Student: How does a small helical protein grip a surface where long, charged arginines are interspersed with small nonpolar patches and exposed loop backbone? That is the problem at this site on a DUF1643 domain-containing protein from Methylobacterium, and the candidate is a 71-residue minibinder.

The target sequence is: MLSAIRGSAAFSACGQHRHRLDRWWSDAPRALVCAANPSRADGIRHDPTVCRLRALLQTRPGLGGYTLVNVEDRIATDPADLRRWLATAEPAELEAARRANLARIRALSEATPLRIVAWGTLVEPDPHRERVVAALSCDGRYDLFAFGLTGEGAPVHPLARGRARVPLGKPLVIWRPREAAPP

The starting binder is: DLEERLYELQDEAQDKLIVYLEADDEESKAALEAALAELREFAAENGFEPQADEVEREARLAHETWQDFNN

Backbone model:
């Protein structure tokens, strides 16, 4: 009997953006996890990233679930579709979607005890990514963790393959430490 | 060499799991079970049992626990 896993997701009115997804198995706090972009519109099916995140997190003491957000909340099946949308979207529409997403990420980060970054190498270091990092860390007040790091220091994606695959039970590592207080 | 083969078998099982999650039919389930069996056999021969166990546990969790209200 499935005893506790529950979930919800929030979508834009047109269904093209998934603003957040939640999975929980108890009333204990939820981790905030940030990946690159949602890959599926249909929350009825088992999303591979969502299933992998459950496996990585469900045995961690003190957690009762997670909230999944993304650098871009636009649903796209593969990176080429996302890049195409980013290149062709109306600039004001893109900016509005990103601004709303950043505000959401910041609000969620203020309320969570644990912030995990998991976008792999899919998210290039650019000005928007740095705005997402600022939102996730609440302007450097909090450490950002990862399940692991690639050889280049990127925060491993939950579906990473081969040598980059994260074993279950591996302790989280710091990807970006919080800023020291000014002297 | 053995670690590279382990990674290949883990990846194959994960690929079949992804297909099974999308298709949710007996053929894709059987393909997943075959991939998991191959991984377990290799793991038992070479001392990688924990790595096979975790992929099996992940597959069970993915299948058993997701509620329809998650959209």
């Amino acid at each position: 009997m499935l005893s506790a896993i529950r979930g919800s997701a929030a979508f834009s009115a047109c269904g093209q953006h998934r603003h957040r997804l939640d999975r929980w198995w108890s009333d204990a706090p939820r981790a905030l996890v940030c990946a690159a972009n949602p890959s599926r519109a249909d929350g009825i099916r088992h999303d591979p990233t969502v299933c992998r995140l459950r496996a990585l997190l469900q045995t961690r003491p003190g957690l009762g679930g997670y909230t999944l957000v993304n650098v871009e909340d636009r649903i796209a099946t593969d990176p080429a579709d996302l890049r195409r949308w980013l290149a062709t979207a109306e600039p004001a529409e893109l900016e509005a979607a990103r601004r709303a997403n950043l505000a959401r990420i910041r609000a969620l980060s203020e309320a969570t005890p644990l912030r995990i970054v998991a976008w792999g190498t899919l998210v290039e270091p650019d000005p928007h990514r740095e705005r997402v990092v600022a939102a996730l860390s609440c302007d450097g007040r909090y450490d950002l963790f990862a399940f692991g790091l690639t050889g280049e220091g990127a925060p491993v994606h939950p579906l990473a393959r081969g040598r980059a695959r994260v074993p279950l039970g591996k302790p989280l590592v710091i990807w970006r430490p919080r800023e020291a207080a000014p002297p | 060499d053995l670690e590279e083969r382990l990674y290949e078998l883990q990846d194959e099982a994960q690929d079949k799991l992804i297909v099974y999650l999308e298709a949710d039919d007996e053929e894709s389930k059987a393909a997943l079970e075959a991939a998991l069996a191959e991984l377990r056999e290799f793991a038992a021969e070479n001392g990688f049992e924990p790595q096979a166990d975790e992929v099996e546990r992940e597959a069970r969790l993915a299948h058993e626990t997701w509620q329809d209200f998650n959209n």

Tutor: All the structures and outcomes here are computed predictions, and none is a measurement. The binder meets the target with helices 1 and 3. Helix 1 runs past the target loop holding Arg161 and Arg165, while helix 3 stretches from the target's Leu168 across Arg52 and Cys51 to His46. Each trial makes a swap or two in the baseline, meaning the best design so far, and is judged against it.

Student: What happens with Q14R+Q67K, one swap on each of those helices?

Tutor: The pair is a predicted loss. Binder Gln14 hydrogen bonds to target Arg165, whereas Arg14 puts a positive charge beside it. The pose shifts, and binder Glu54 loses its salt bridge to that same arginine. Binder Gln67 only grazes the target, and Lys67 finds no lasting partner. Repulsion at position 14 is the likelier cause, though neither swap is tested alone.

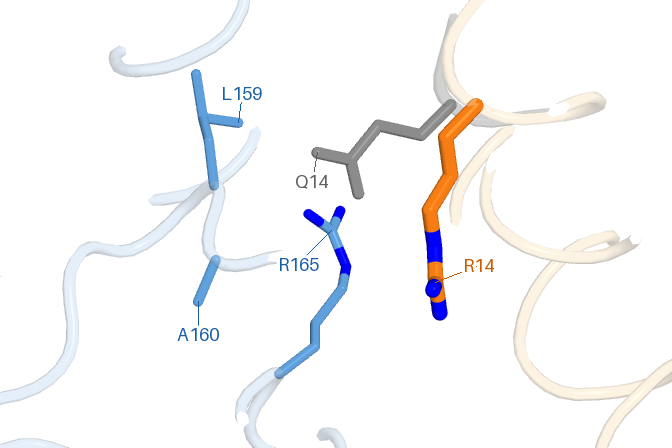
Q14R is shown near target Leu159, Ala160 and Arg165, with the old side chain in gray, the new one in orange and target residues in blue. Throughout, dashed lines are the polar contacts of just the one model drawn; the text follows the consensus of the predictions, so the two can differ.

Student: And L21F+A62S?

Tutor: The prediction is about level, so the starting design remains the baseline. On helix 1, Leu21 rests against target His46. On helix 3, Ala62 touches target Cys51 and makes a backbone hydrogen bond to His46. The binder shifts, and neither new side chain holds a steady contact. The contacts don't explain why losing these costs so little.

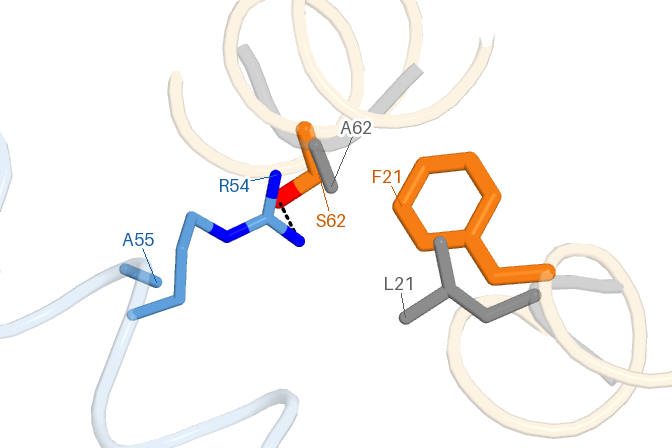
L21F+A62S is shown near target Arg54 and Ala55, with the old binder laid onto the new pose.

Student: What about A62M, a different swap at that position?

Tutor: That design is more likely to bind, by the model, and becomes the baseline. Met62 lies against target Pro48, Cys51 and Arg52, probably because its long, flexible, nonpolar side chain covers surface that alanine cannot reach. The pose adjusts too: binder Thr65 now meets target Cys51 and binder Trp66 meets target Asp47, although binder Gln14 gives up its hydrogen bond to target Arg165.

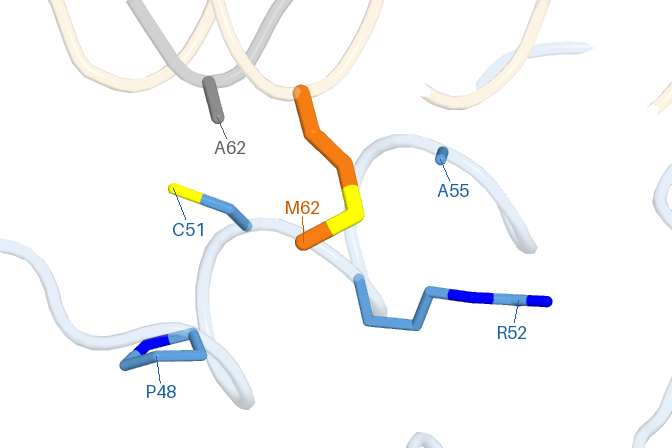
A62M is shown with target Pro48, Cys51, Arg52 and Ala55.

Student: How does D11R+T65Y fare?

Tutor: It brings a large predicted loss. Asp11, on helix 1, lies against target Arg161 and hydrogen bonds to the backbone of Gly162. Arg11 still touches Arg161, but loses the hydrogen bond and reverses the charge. On helix 3, the bulkier Tyr65 keeps target Arg54 and trades Cys51 for Ala55, while binder Leu61 comes off target Leu2. Either swap could be responsible, or both.

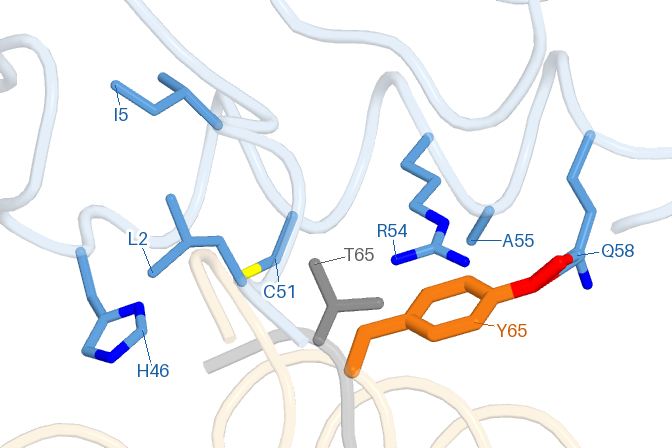
T65Y is shown with target residues including Cys51, Arg54 and Ala55.

Student: What does F69M do, near the end of helix 3?

Tutor: By the model it makes little difference, and it is not kept. In this baseline Phe69 spreads over a broad target patch that includes Ile5, Arg23, Ile44 and His46. Met69 retains Ile5, Arg23 and His46, and binder Asp68 gains a hydrogen bond to the Ile5 backbone. The smaller footprint and the added bond may roughly cancel.

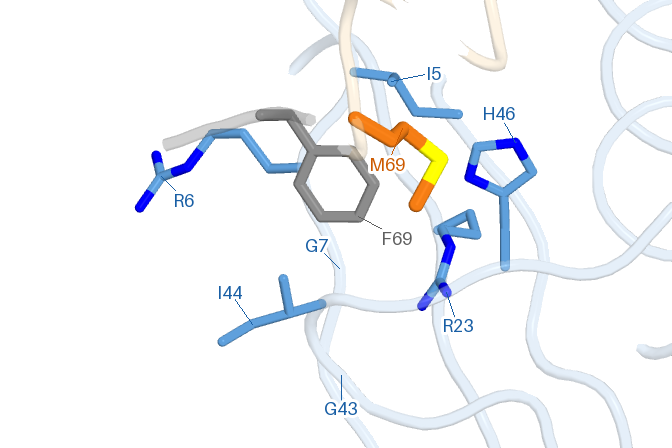
F69M is shown with target residues including Ile5, Arg23, Ile44 and His46.

Student: And W66T, a helical turn earlier?

Tutor: The model rates it less likely to bind. The binder's tryptophan covers target His46, Asp47, Pro48 and Cys51. Threonine gives up all of that for a hydrogen bond to target Arg54, and binder Met62 loses target Arg52 while picking up Ala55. A small polar side chain seems a poor substitute for the broad ring here.

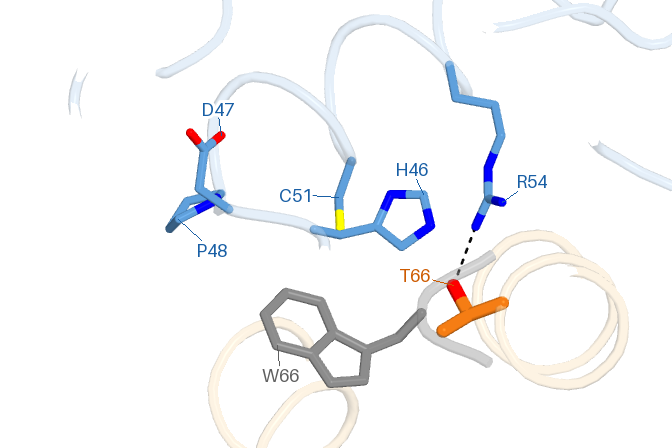
W66T is shown with target His46, Asp47, Pro48, Cys51 and Arg54.

Student: R57E reverses a charge on helix 3. What follows?

Tutor: The predicted result is a tie, so Arg57 stays. Both side chains merely brush target Leu168. Neither forms a salt bridge with the target, which may be why the sign of the charge matters so little.

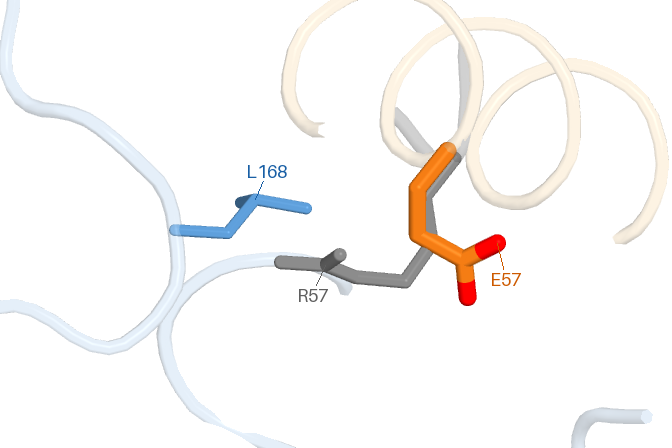
R57E is shown beside target Leu168.

Student: What about the opposite reversal next door, E58K?

Tutor: That design is far less likely to bind, by the model. Binder Glu58 forms salt bridges with target Arg52 and Arg165. Lys58 still lies against target Arg52 and Leu168, but brings its positive charge close to both arginines. Since the packing partners are unchanged, repulsion is the natural explanation.

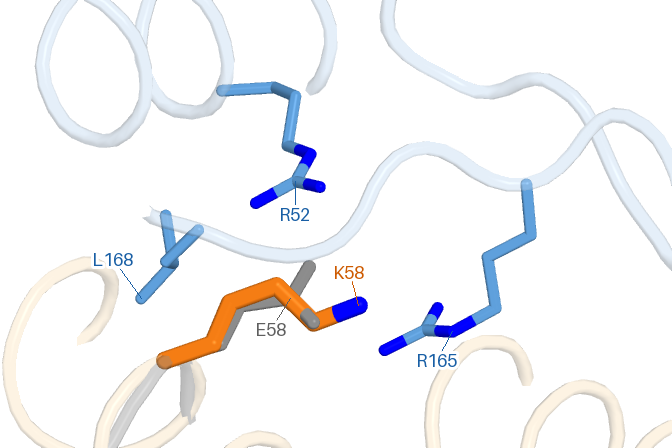
E58K is shown with target Arg52, Arg165 and Leu168.

Student: Back on helix 1, how does D11W turn out?

Tutor: The predicted loss is large. The model cannot place this binder with confidence, so there are no new contacts to describe. Aspartate is short and negative, a plausible match for target Arg161 and the Gly162 backbone. Tryptophan, like the earlier arginine, is much bigger and lacks that carboxylate, so size and chemistry may both matter.

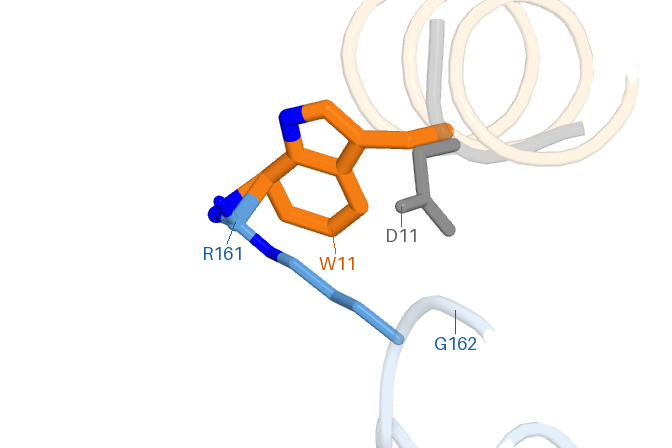
D11W is shown with target Arg161 and Gly162.

Student: What comes of D68Q, on helix 3?

Tutor: It gives a predicted gain and joins Met62 in the baseline. Asp68 has no stable partner, whereas Gln68 rests on target Ile5 and hydrogen bonds to target Arg54. Glutamine is a carbon longer, and its amide can both donate and accept hydrogen bonds, which probably helps it engage this edge of the site. Meanwhile, binder Phe69 loses touch with target Arg23.

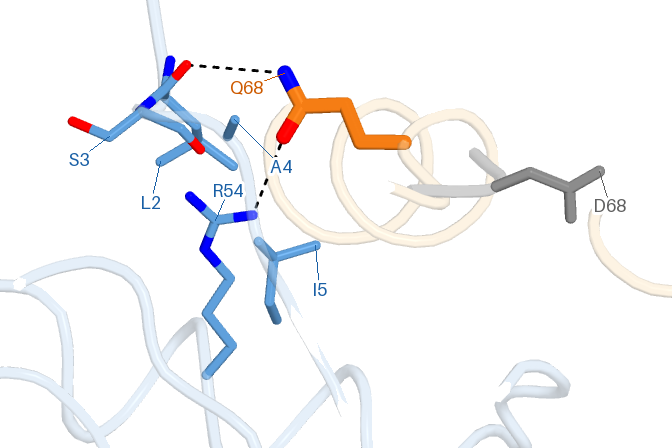
D68Q is shown with target Leu2, Ser3, Ala4, Ile5 and Arg54, with the old binder laid onto the new pose.

Student: And E54K, toward the other end of that helix?

Tutor: Binding becomes less likely in the model. Binder Glu54 forms a salt bridge with target Arg165, sits against Pro167 and Leu168, and hydrogen bonds to the Leu168 backbone. Lysine retains only a hydrogen bond to that backbone. Losing the charge pair and the packing together probably accounts for the drop.

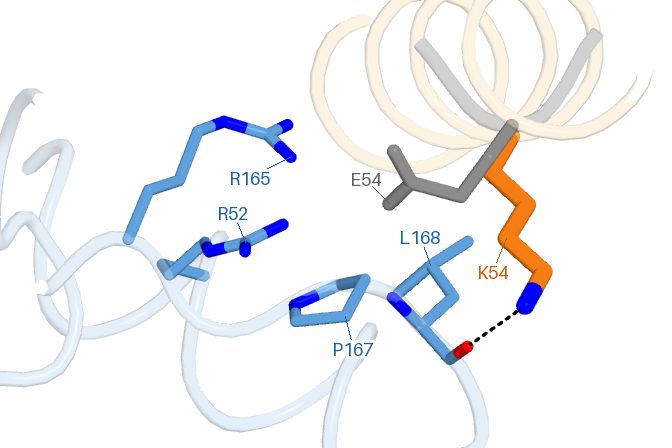
E54K is shown with target Arg52, Arg165, Pro167 and Leu168.

Student: What does N71Y do at the binder's C-terminus?

Tutor: The prediction hardly moves, and the baseline stands. Neither asparagine nor tyrosine settles against the target from this loop position, so the ring apparently has nothing to cover. Binder Phe69 picks up target Gly7, Arg23 and Gly43, with no evident benefit.

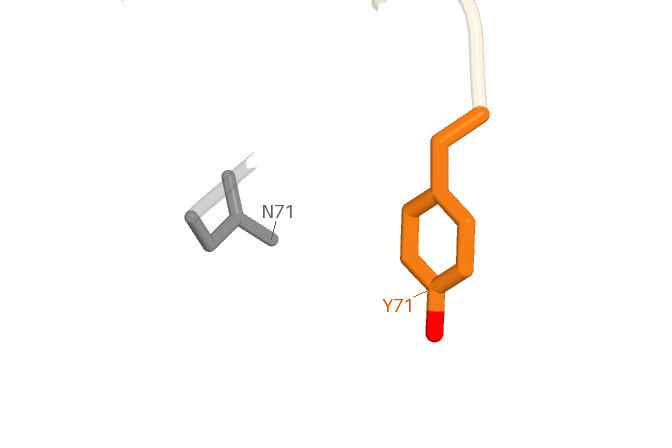
N71Y is shown with the old binder laid onto the new pose and no target residue close enough to draw.

Student: How about L61W, in the middle of helix 3?

Tutor: It is about as likely to bind, by the model, so Leu61 stays. Leucine touches target Leu2, and tryptophan extends that to Ala55, Thr59 and Leu168. However, binder Thr65 loses a backbone hydrogen bond to target His46, which may offset the wider coverage.

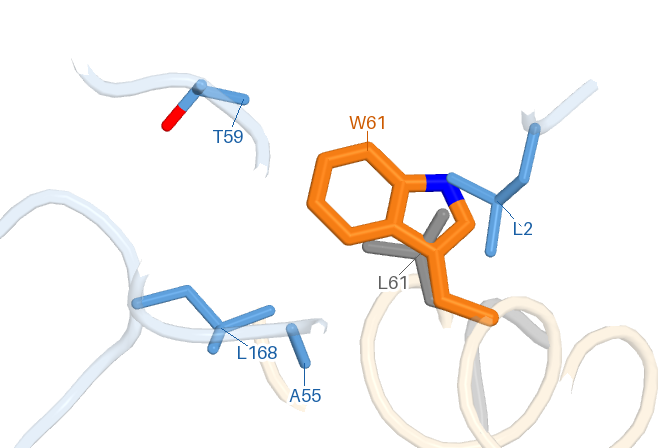
L61W is shown with target Leu2, Ala55, Thr59 and Leu168.

Student: What happens with F69M on the present baseline?

Tutor: This time it is a predicted gain, and it is carried forward. With Gln68 beside it, Phe69 touches only target Ile44 and His46. Met69 reaches target Ile5, Arg23, His46, Val50 and Cys51, and binder Glu64 gains contact with target Met1. The two baselines differ only by D68Q, so the value of this swap appears to depend on its neighbor: methionine now replaces a ring that covers much less.

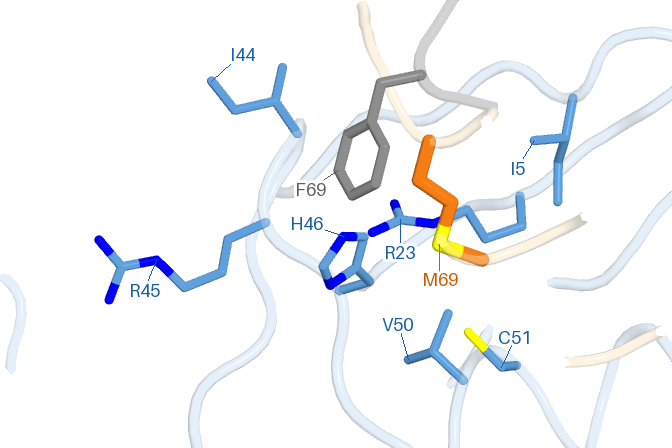
F69M is shown with target residues including Ile5, Arg23, His46, Val50 and Cys51.

Student: M62L exchanges one nonpolar side chain for another. How does it compare?

Tutor: It comes out as a predicted loss. Leu62 keeps target Cys51 and Arg52 but misses Pro48, and binder Met69 slips off target Arg23. A new salt bridge from binder Glu54 to target Arg52 does not make up the difference. The longer, unbranched methionine seems to fit this patch better.

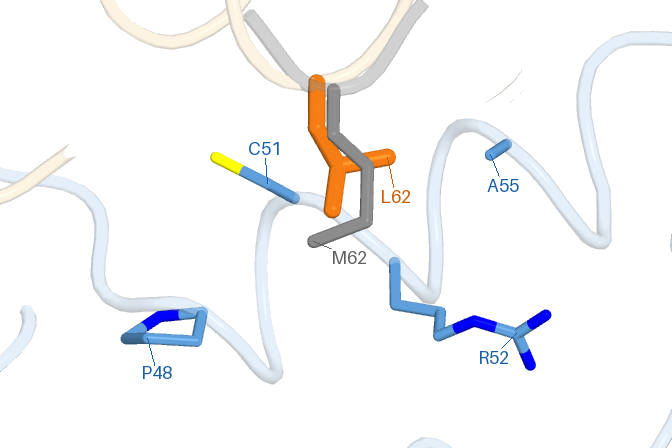
M62L is shown with target Pro48, Cys51, Arg52 and Ala55.

Student: What about R57L+E58G, side by side on helix 3?

Tutor: Together they make the design more likely to bind, by the model, and both enter the baseline. Leu57 lies against target Leu168, as Arg57 does by this stage, while Gly58 gives up the salt bridges to target Arg52 and Arg165. Elsewhere, binder Gln14 settles against target Leu159, and binder Gln68 hydrogen bonds to the backbone of target Ile5. Leucine may be the better partner for nonpolar Leu168, but neither swap can be credited alone, and the contacts don't fully explain the gain.

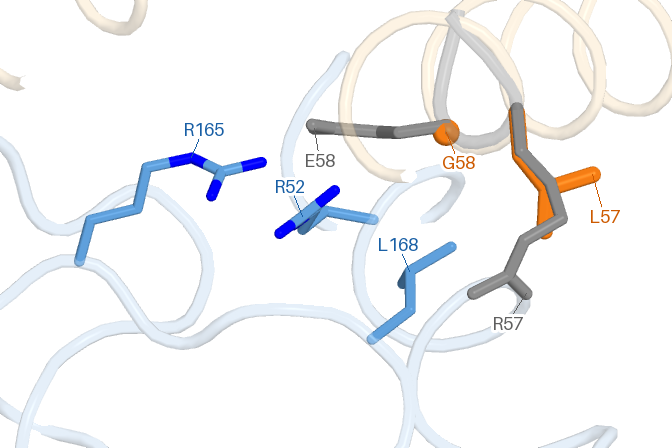
R57L+E58G is shown with target Arg52, Arg165 and Leu168.

Student: And G58D, which puts an acid there again?

Tutor: The model sees no real change, so Gly58 stays. Glycine only skims target Arg52 and Leu168, while aspartate contacts both and forms a salt bridge with Arg52. This suggests that the earlier loss with lysine owes more to the added positive charge than to the missing acid.

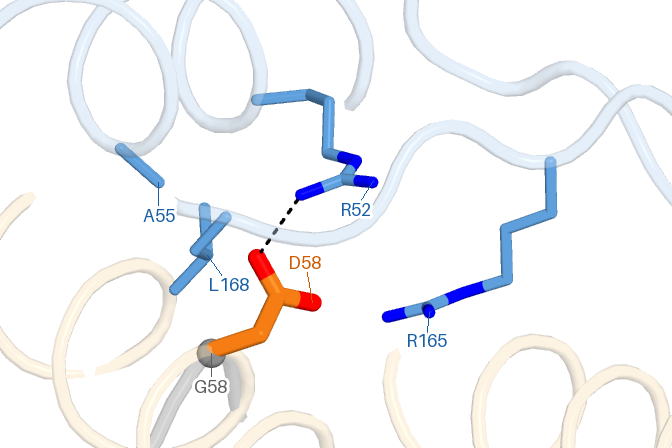
G58D is shown with target Arg52, Ala55, Arg165 and Leu168.

Student: How does M69I do?

Tutor: It is level with the baseline in the prediction and is not adopted. Both side chains touch target Ile5 and His46, and isoleucine trades Arg23 for Ile44. The patch seems to accept either aliphatic shape.

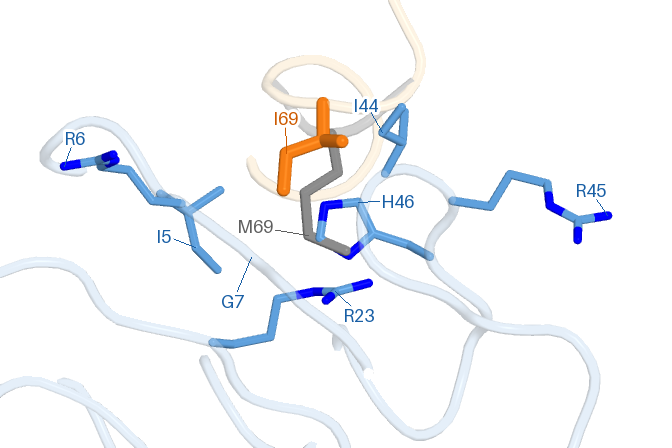
M69I is shown with target residues including Ile5, Arg23, Ile44 and His46.

Student: Which design is best overall?

Tutor: The one carrying R57L+E58G+A62M+D68Q+F69M. By the model it is far more likely to bind than the start, and its interface is predicted with confidence.

Its sequence is: DLEERLYELQDEAQDKLIVYLEADDEESKAALEAALAELREFAAENGFEPQADEVELGARLMHETWQQMNN

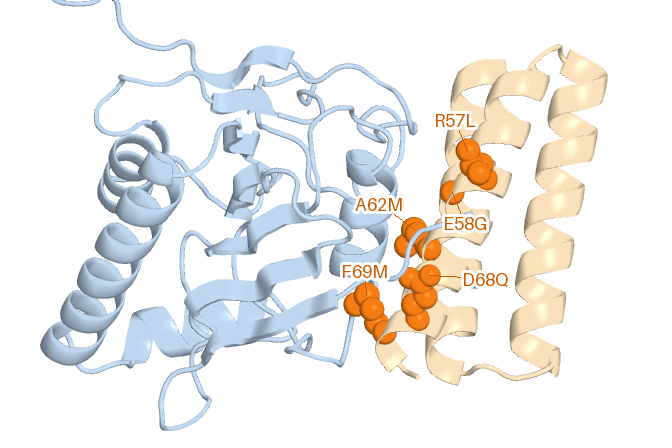
The whole final complex is shown with the target in pale blue, the binder in pale orange and the side chains that differ from the start as orange spheres.

Student: So what does this target want from a binder?

Tutor: The predictions favor a nonpolar center on helix 3, with Met62 and Trp66 covering the target around Pro48 and Cys51. Beside it they favor Gln68, which hydrogen bonds to target Arg54 and the backbone of Ser3 and Ile5, together with methionine or isoleucine at binder position 69. Facing the target's arginine-rich loop, they favor the acids Asp11 and Glu54 and a neutral Gln14. Binder Asp15 also pairs with target Arg161, though no trial tests it. Leu57 is favored alongside glycine or aspartate at position 58, so a salt bridge there appears optional.

Extra bulk at binder position 61 or 71 brings no predicted benefit. The predictions argue against shorter replacements for Met62 or Trp66, against a large side chain at position 11, and against positive charge at 14, 54 or 58, where the binder faces the target's arginines.